The surface this binder covers is built around an exposed β-strand, with a hydrophobic patch on one side and a group of polar and charged side chains on the other. It belongs to a type III secretion system chaperone from Lampropedia aestuarii, and the sequence shown may be one domain of that protein. The binder is a 67-residue minibinder. Every structure and binding effect described here is computed, not measured.

Target sequence: MLETLTASQTSDRFDQLLGALGHAMGIEGLSFDAQGCCRLIFDNQRLLELRSSHAQQRLVMSCHLATNPSASQYELLLRACAWGAGTAGGWFALNEKGQLCLQQQNELIDAEAVAKLLDQIDALISSAETWEARLSIPPSESASSHSAFMLRV

Starting binder sequence: PPNGVTVRRITVVPLSASGREALVRDYTVIQEGERVTAILNREFIVSLPADADPEEILDAVQRRLAQ

In the starting model, the binder's first strand pairs with the target backbone at R39, I41 and D43. Side chains from the binder's sheet cover target M25, I27, L30, L40 and F42, while its helix lies across target I41 and L47 and reaches H64, K97 and Q99. Each design makes one change to the current lead, initially the starting binder, and the change is carried forward only if predicted binding improves.

## Design 1: position 56

The first change is E to K at position 56, in the binder's helix. Against the current lead, this variant loses on predicted affinity. E56 forms a salt bridge with target K97, whereas lysine finds no steady partner. Binder D53 also loses its bridge to K97 and its packing against target Q99, and binder P54 leaves target L47. Although binder D51 picks up a bridge to K97, this wider rearrangement may be what costs binding.

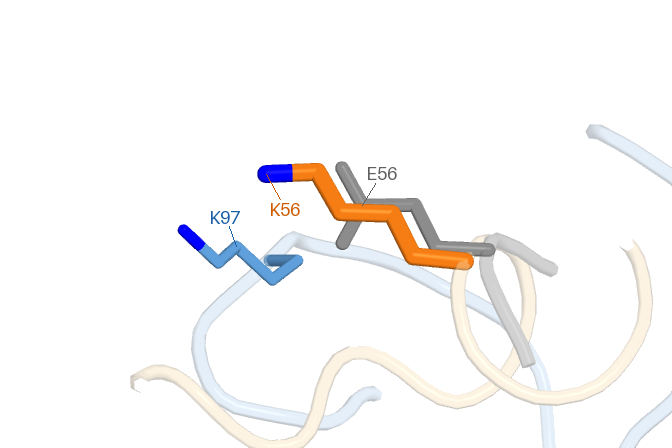
E to K at position 56 beside target K97, with the old side chain in gray, the new one in orange and the target in blue. Here and below, any dashes link polar atoms that lie close in one sampled model; only those that persist from model to model count as bonds in the text.

## Design 2: position 54

With the current lead as the baseline, P to S at position 54 sharply lowers predicted affinity. At the start of the helix, proline rests against target L47 and H64, and the smaller, polar serine keeps only H64. Reduced nonpolar bulk may contribute, but the contacts alone do not explain so large a loss.

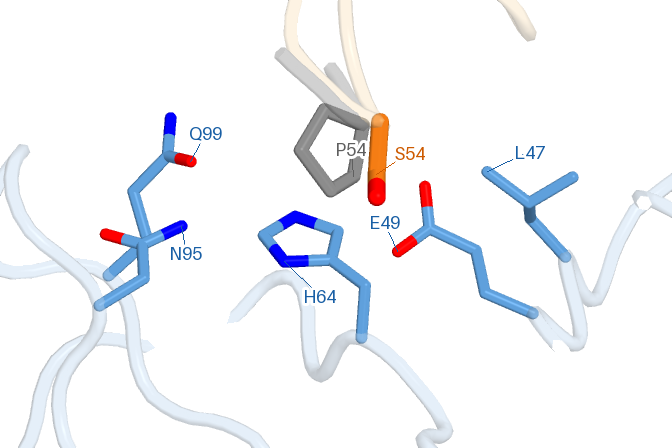
P to S at position 54, among target L47, E49, H64, N95 and Q99.

## Design 3: position 18

For the variant with S to D at position 18, computed affinity holds steady. Neither side chain makes a lasting contact with the target from this loop, so the added charge presumably has little to act on.

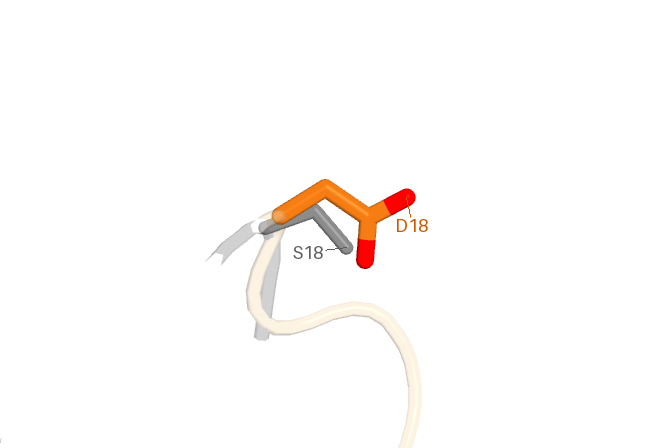
S to D at position 18, with no target residue near enough to draw.

## Design 4: position 57

The variant with I to V at position 57 ties with the current lead on predicted affinity. Valine preserves this helix position's contact with target R39 and adds one with L47, while the backbone of binder A52 gains a hydrogen bond to R39. Either branched hydrophobic residue appears to serve, and isoleucine stays.

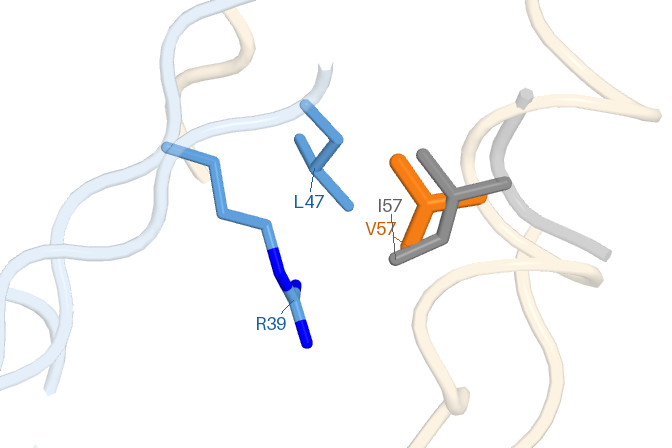
I to V at position 57, beside target R39 and L47.

## Design 5: position 38

Relative to the current lead, A to S at position 38 raises predicted affinity. Alanine, on the third strand, lies against G26 in a target loop. Serine keeps that contact and adds a hydrogen bond to the G26 backbone. Glycine leaves its backbone accessible to a small hydroxyl group, which plausibly explains the gain, even though binder R8 loses one hydrogen bond to target D43. This design becomes the current lead.

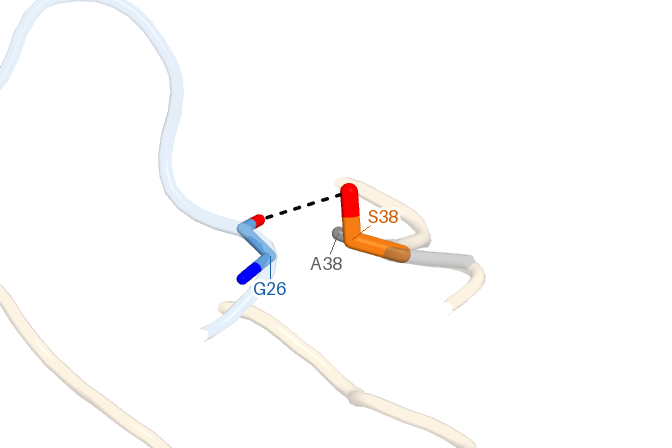
A to S at position 38, beside target G26.

## Design 6: position 7

With V to T at position 7, modelled affinity stays about level. Both residues only graze target D43 from the first strand. Binder R8 recovers its hydrogen bond to D43 without evident benefit, suggesting that this bond counts for little.

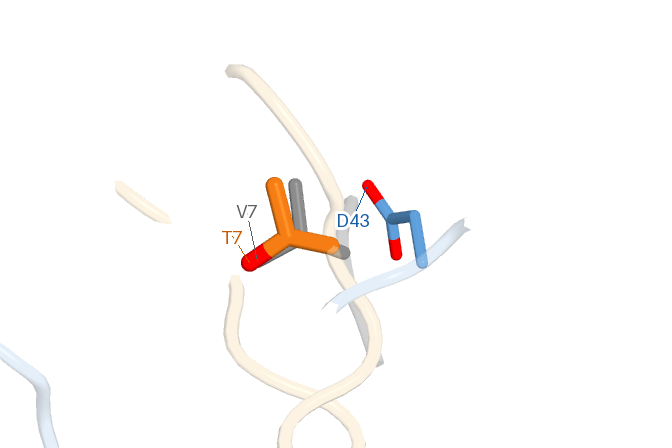
V to T at position 7, near target D43.

## Design 7: position 27

Against the current lead, Y to K at position 27 loses heavily on predicted affinity. Tyrosine on the second strand covers target I27, part of the hydrophobic patch. The lysine variant cannot be placed reliably on the target, so its contacts are unknown. A flexible, charged side chain is probably a poor substitute for an aromatic ring here, although an effect on the binder's own fold is also possible.

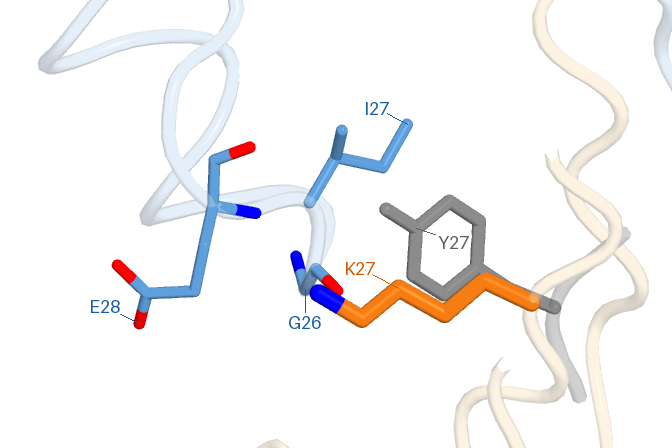
Y to K at position 27, with the variant laid onto the earlier design's pose beside target G26, I27 and E28.

## Design 8: position 14

Taking the current lead as the baseline, P to N at position 14 raises computed affinity. Both residues sit against target D33, and the contacts that differ lie further back along the first strand. Backbone pairing with target D43 passes from binder R8 to R9, R9 leaves target I27 and F42, and binder I10 meets target M25.

Proline restricts the backbone and lacks an amide hydrogen, so replacing it may let the strand settle into a better alignment. This design becomes the current lead, carrying both S38 and N14.

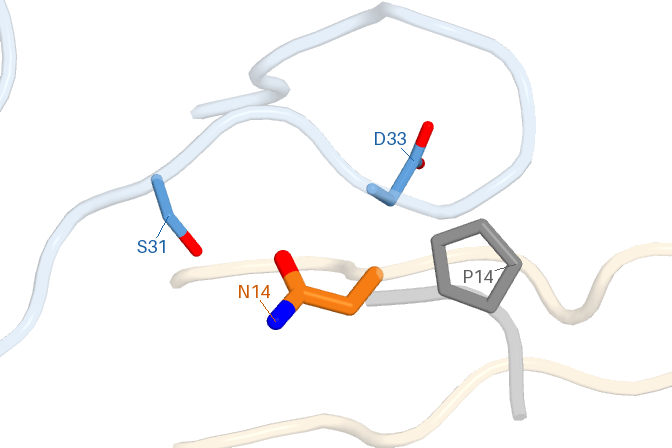
P to N at position 14, beside target S31 and D33.

## Design 9: position 51

For D to H at position 51, predicted affinity is essentially unchanged. The aspartate, in a loop before the helix, only brushes target K97, and histidine has no steady contact. There seems to be little interaction to lose.

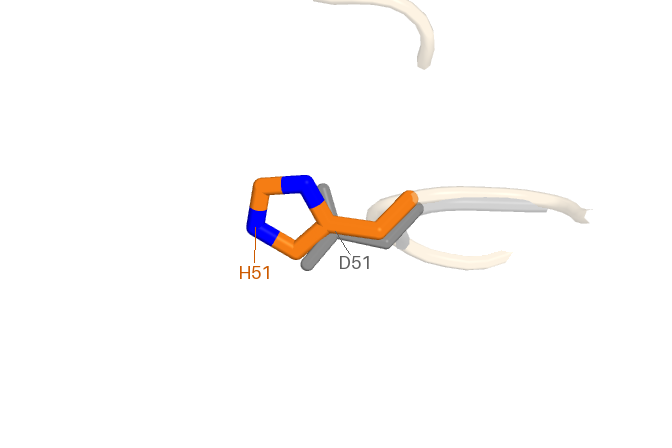
D to H at position 51, with no target residue near enough to draw.

## Design 10: position 55

The variant with E to K at position 55 matches the current lead on predicted affinity. From the helix, glutamate lies against target H64 and Q99 and hydrogen bonds to Q99. Lysine scarcely reaches either, and the salt bridge from binder E56 to target K97 also disappears. These polar contacts may offer little over contact with water.

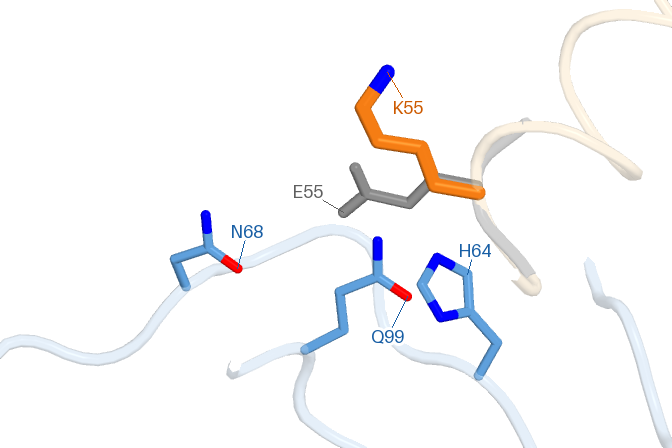
E to K at position 55, near target H64, N68 and Q99.

## Design 11: position 54

Compared with the current lead, P to T at position 54 keeps modelled affinity at baseline. In this lead, proline contacts only target H64. Threonine reaches both H64 and L47, and binder L58 also meets L47, while binder E56 loses its bridge to target K97. Threonine's methyl group may supply packing that serine lacks, but the two changes are made in different leads, which weakens the comparison.

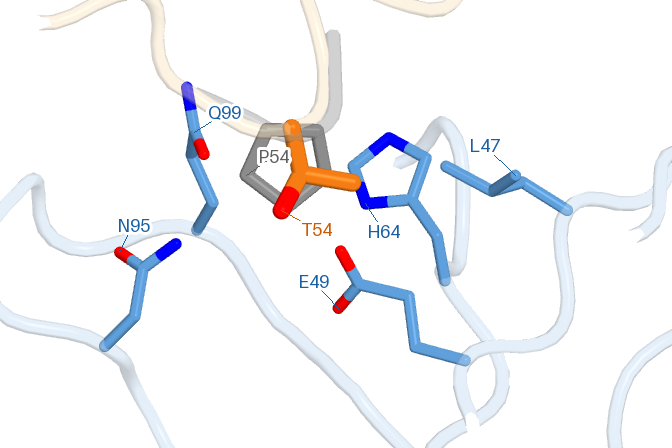
P to T at position 54, among target L47, E49, H64, N95 and Q99.

## Design 12: position 62

For the variant with Q to E at position 62, computed affinity holds steady. Glutamine in the helix hydrogen bonds to the backbone of target N44, whereas glutamate, which lacks the amide donor, makes no lasting contact. Binder P54 and L58 both gain contact with target L47. Either that packing compensates or the hydrogen bond is worth little.

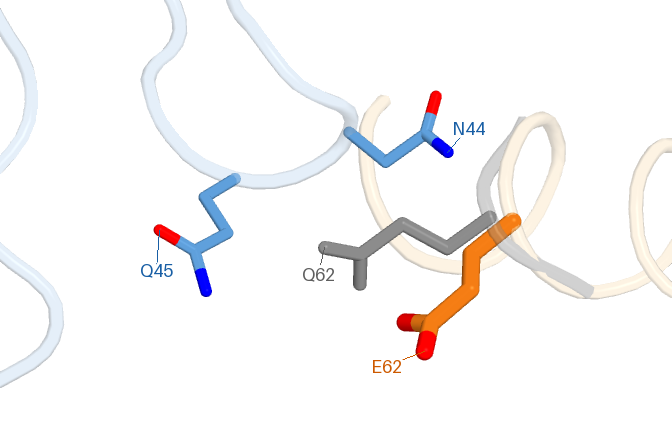
Q to E at position 62, near target N44 and Q45.

## Design 13: position 15

Against the current lead, L to N at position 15 ties on predicted affinity. Leucine, on the first strand, rests against target Q35 and R39. Asparagine trades that packing for a hydrogen bond to R39 and retains the backbone bond to target D33.

Elsewhere, hydrogen bonds form to target E28, S31 and R39, while one to Q35 is lost, along with some packing against target I41 and D33. The gains and losses appear to cancel.

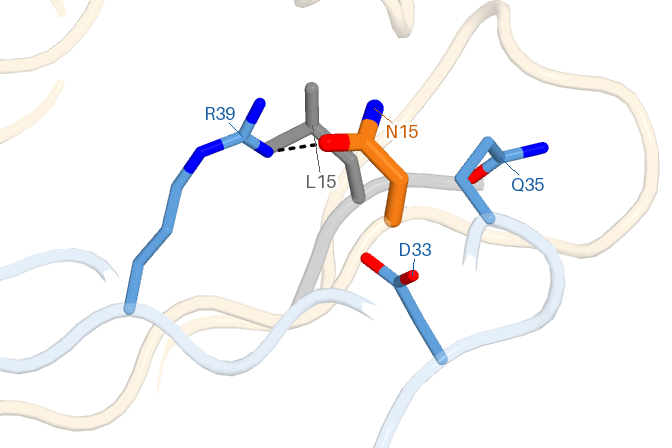
L to N at position 15, beside target D33, Q35 and R39.

## Design 14: position 10

Changing I to M at position 10 leaves predicted affinity at the level of the current lead. Both side chains reach from the first strand to target M25, I27 and F42, although binder V12 loses contact with target L40 in the variant. The patch seems to accept either a branched or a flexible hydrophobic residue.

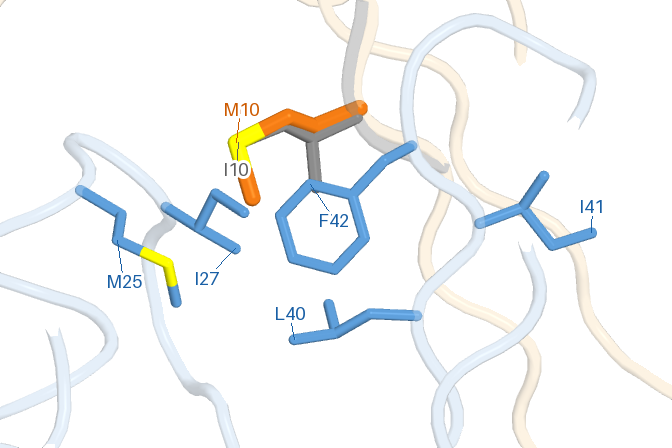
I to M at position 10, among target M25, I27, L40, I41 and F42.

## Design 15: position 29

With V to A at position 29, modelled affinity hardly moves. This second-strand position is at the fringe of target M25 with either residue, so trimming the side chain probably uncovers little of the target.

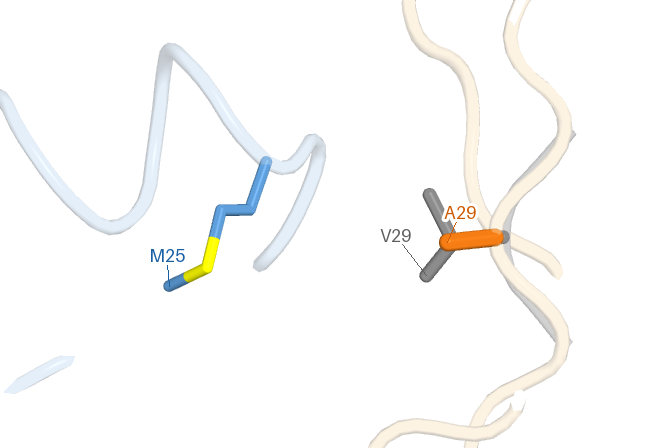
V to A at position 29, near target M25.

## Design 16: position 56

The change of E to K at position 56 recurs, now alongside S38 and N14, and ties with the current lead on predicted affinity. The salt bridge to target K97 is again lost, but this time the neighboring contacts survive, including the bridge from binder D53. The earlier penalty may therefore reflect the disturbance around position 56 more than the loss of its own bridge.

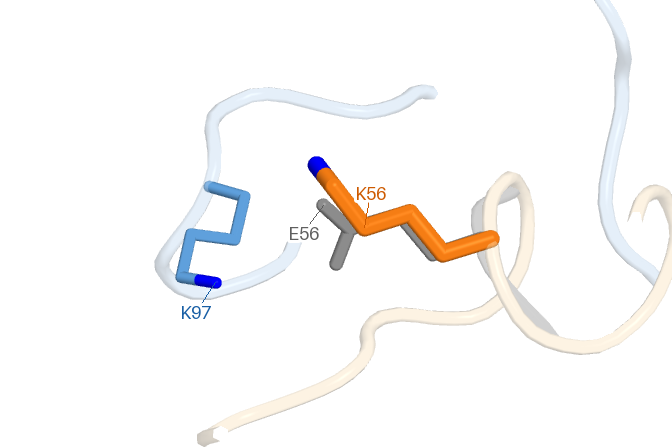
E to K at position 56, beside target K97.

## Design 17: position 54

With the current lead as the reference, P to K at position 54 keeps computed affinity at baseline. Lysine lies against target H64 and adds Q99. As with threonine, binder L58 gains target L47 and binder E56 loses its bridge to target K97. In this lead, neither proline nor direct contact from position 54 to L47 appears essential, and lysine's methylene groups may provide enough packing.

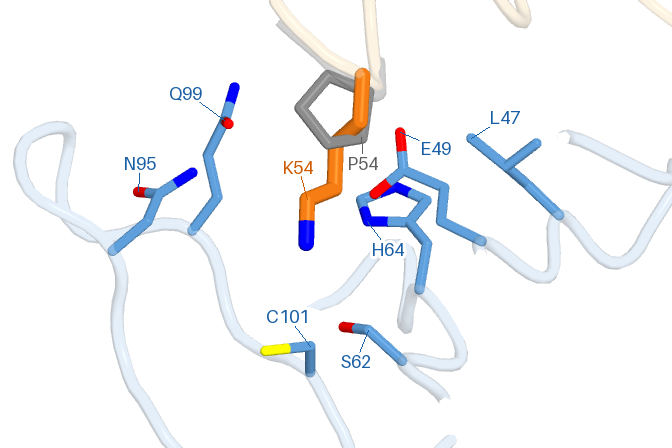
P to K at position 54, among target residues including L47, H64 and Q99.

## Design 18: position 15

For L to F at position 15, predicted affinity holds steady. Phenylalanine preserves leucine's packing against target Q35 and R39 and its backbone bond to D33. Binder S16 and A17 lose their backbone bonds to Q35, while binder P54 and L58 gain target L47. Three quite different side chains fare alike here, perhaps because all keep the same backbone bond.

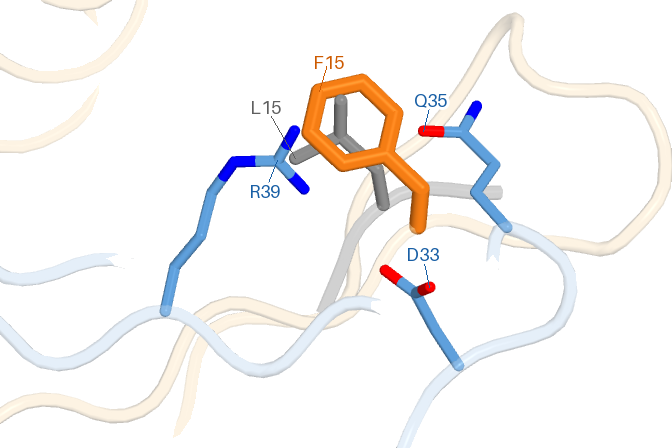
L to F at position 15, beside target D33, Q35 and R39.

## The resulting binder and its target

The best design overall is design 8, which combines A to S at position 38 with P to N at position 14. It is predicted to bind far better than the starting binder, and its interface is modelled with confidence.

Final binder sequence: PPNGVTVRRITVVNLSASGREALVRDYTVIQEGERVTSILNREFIVSLPADADPEEILDAVQRRLAQ

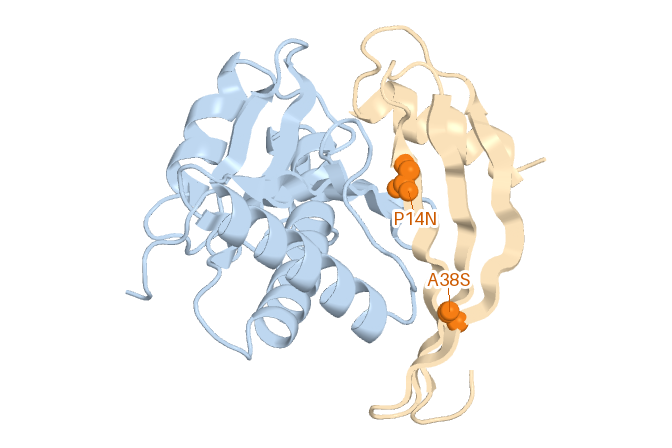
The whole final complex, with the target in pale blue, the binder in pale orange and the side chains that differ from the start as orange spheres.

The predictions favor a binder that extends the target's sheet and covers the hydrophobic patch beside it. Binder R9, T11 and V13 pair with the backbone of target D43, I41 and R39, a register shifted by one residue from the start. This puts binder I10 against target M25, I27 and F42, and binder V12 against target I27, L30 and L40, so nonpolar side chains occupy sites first held by arginine and threonine. Methionine also serves at position 10. Asparagine is favored over proline at position 14, tyrosine over lysine at 27, and serine over alanine at 38, where a small hydroxyl can reach the backbone of target G26.

Along the helix, hydrophobic binder residues at 57, 58 and 61 cover target R39 and I41, although only 57 is varied. The polar contacts from positions 55, 56 and 62 are individually dispensable in the final model, and position 15 tolerates varied side chains. Position 54 accepts proline, threonine or lysine in that setting. The predictions argue most strongly against lysine at 27 and, at least in the starting binder, against serine at 54, with a smaller penalty for charge reversal at 56 in that binder.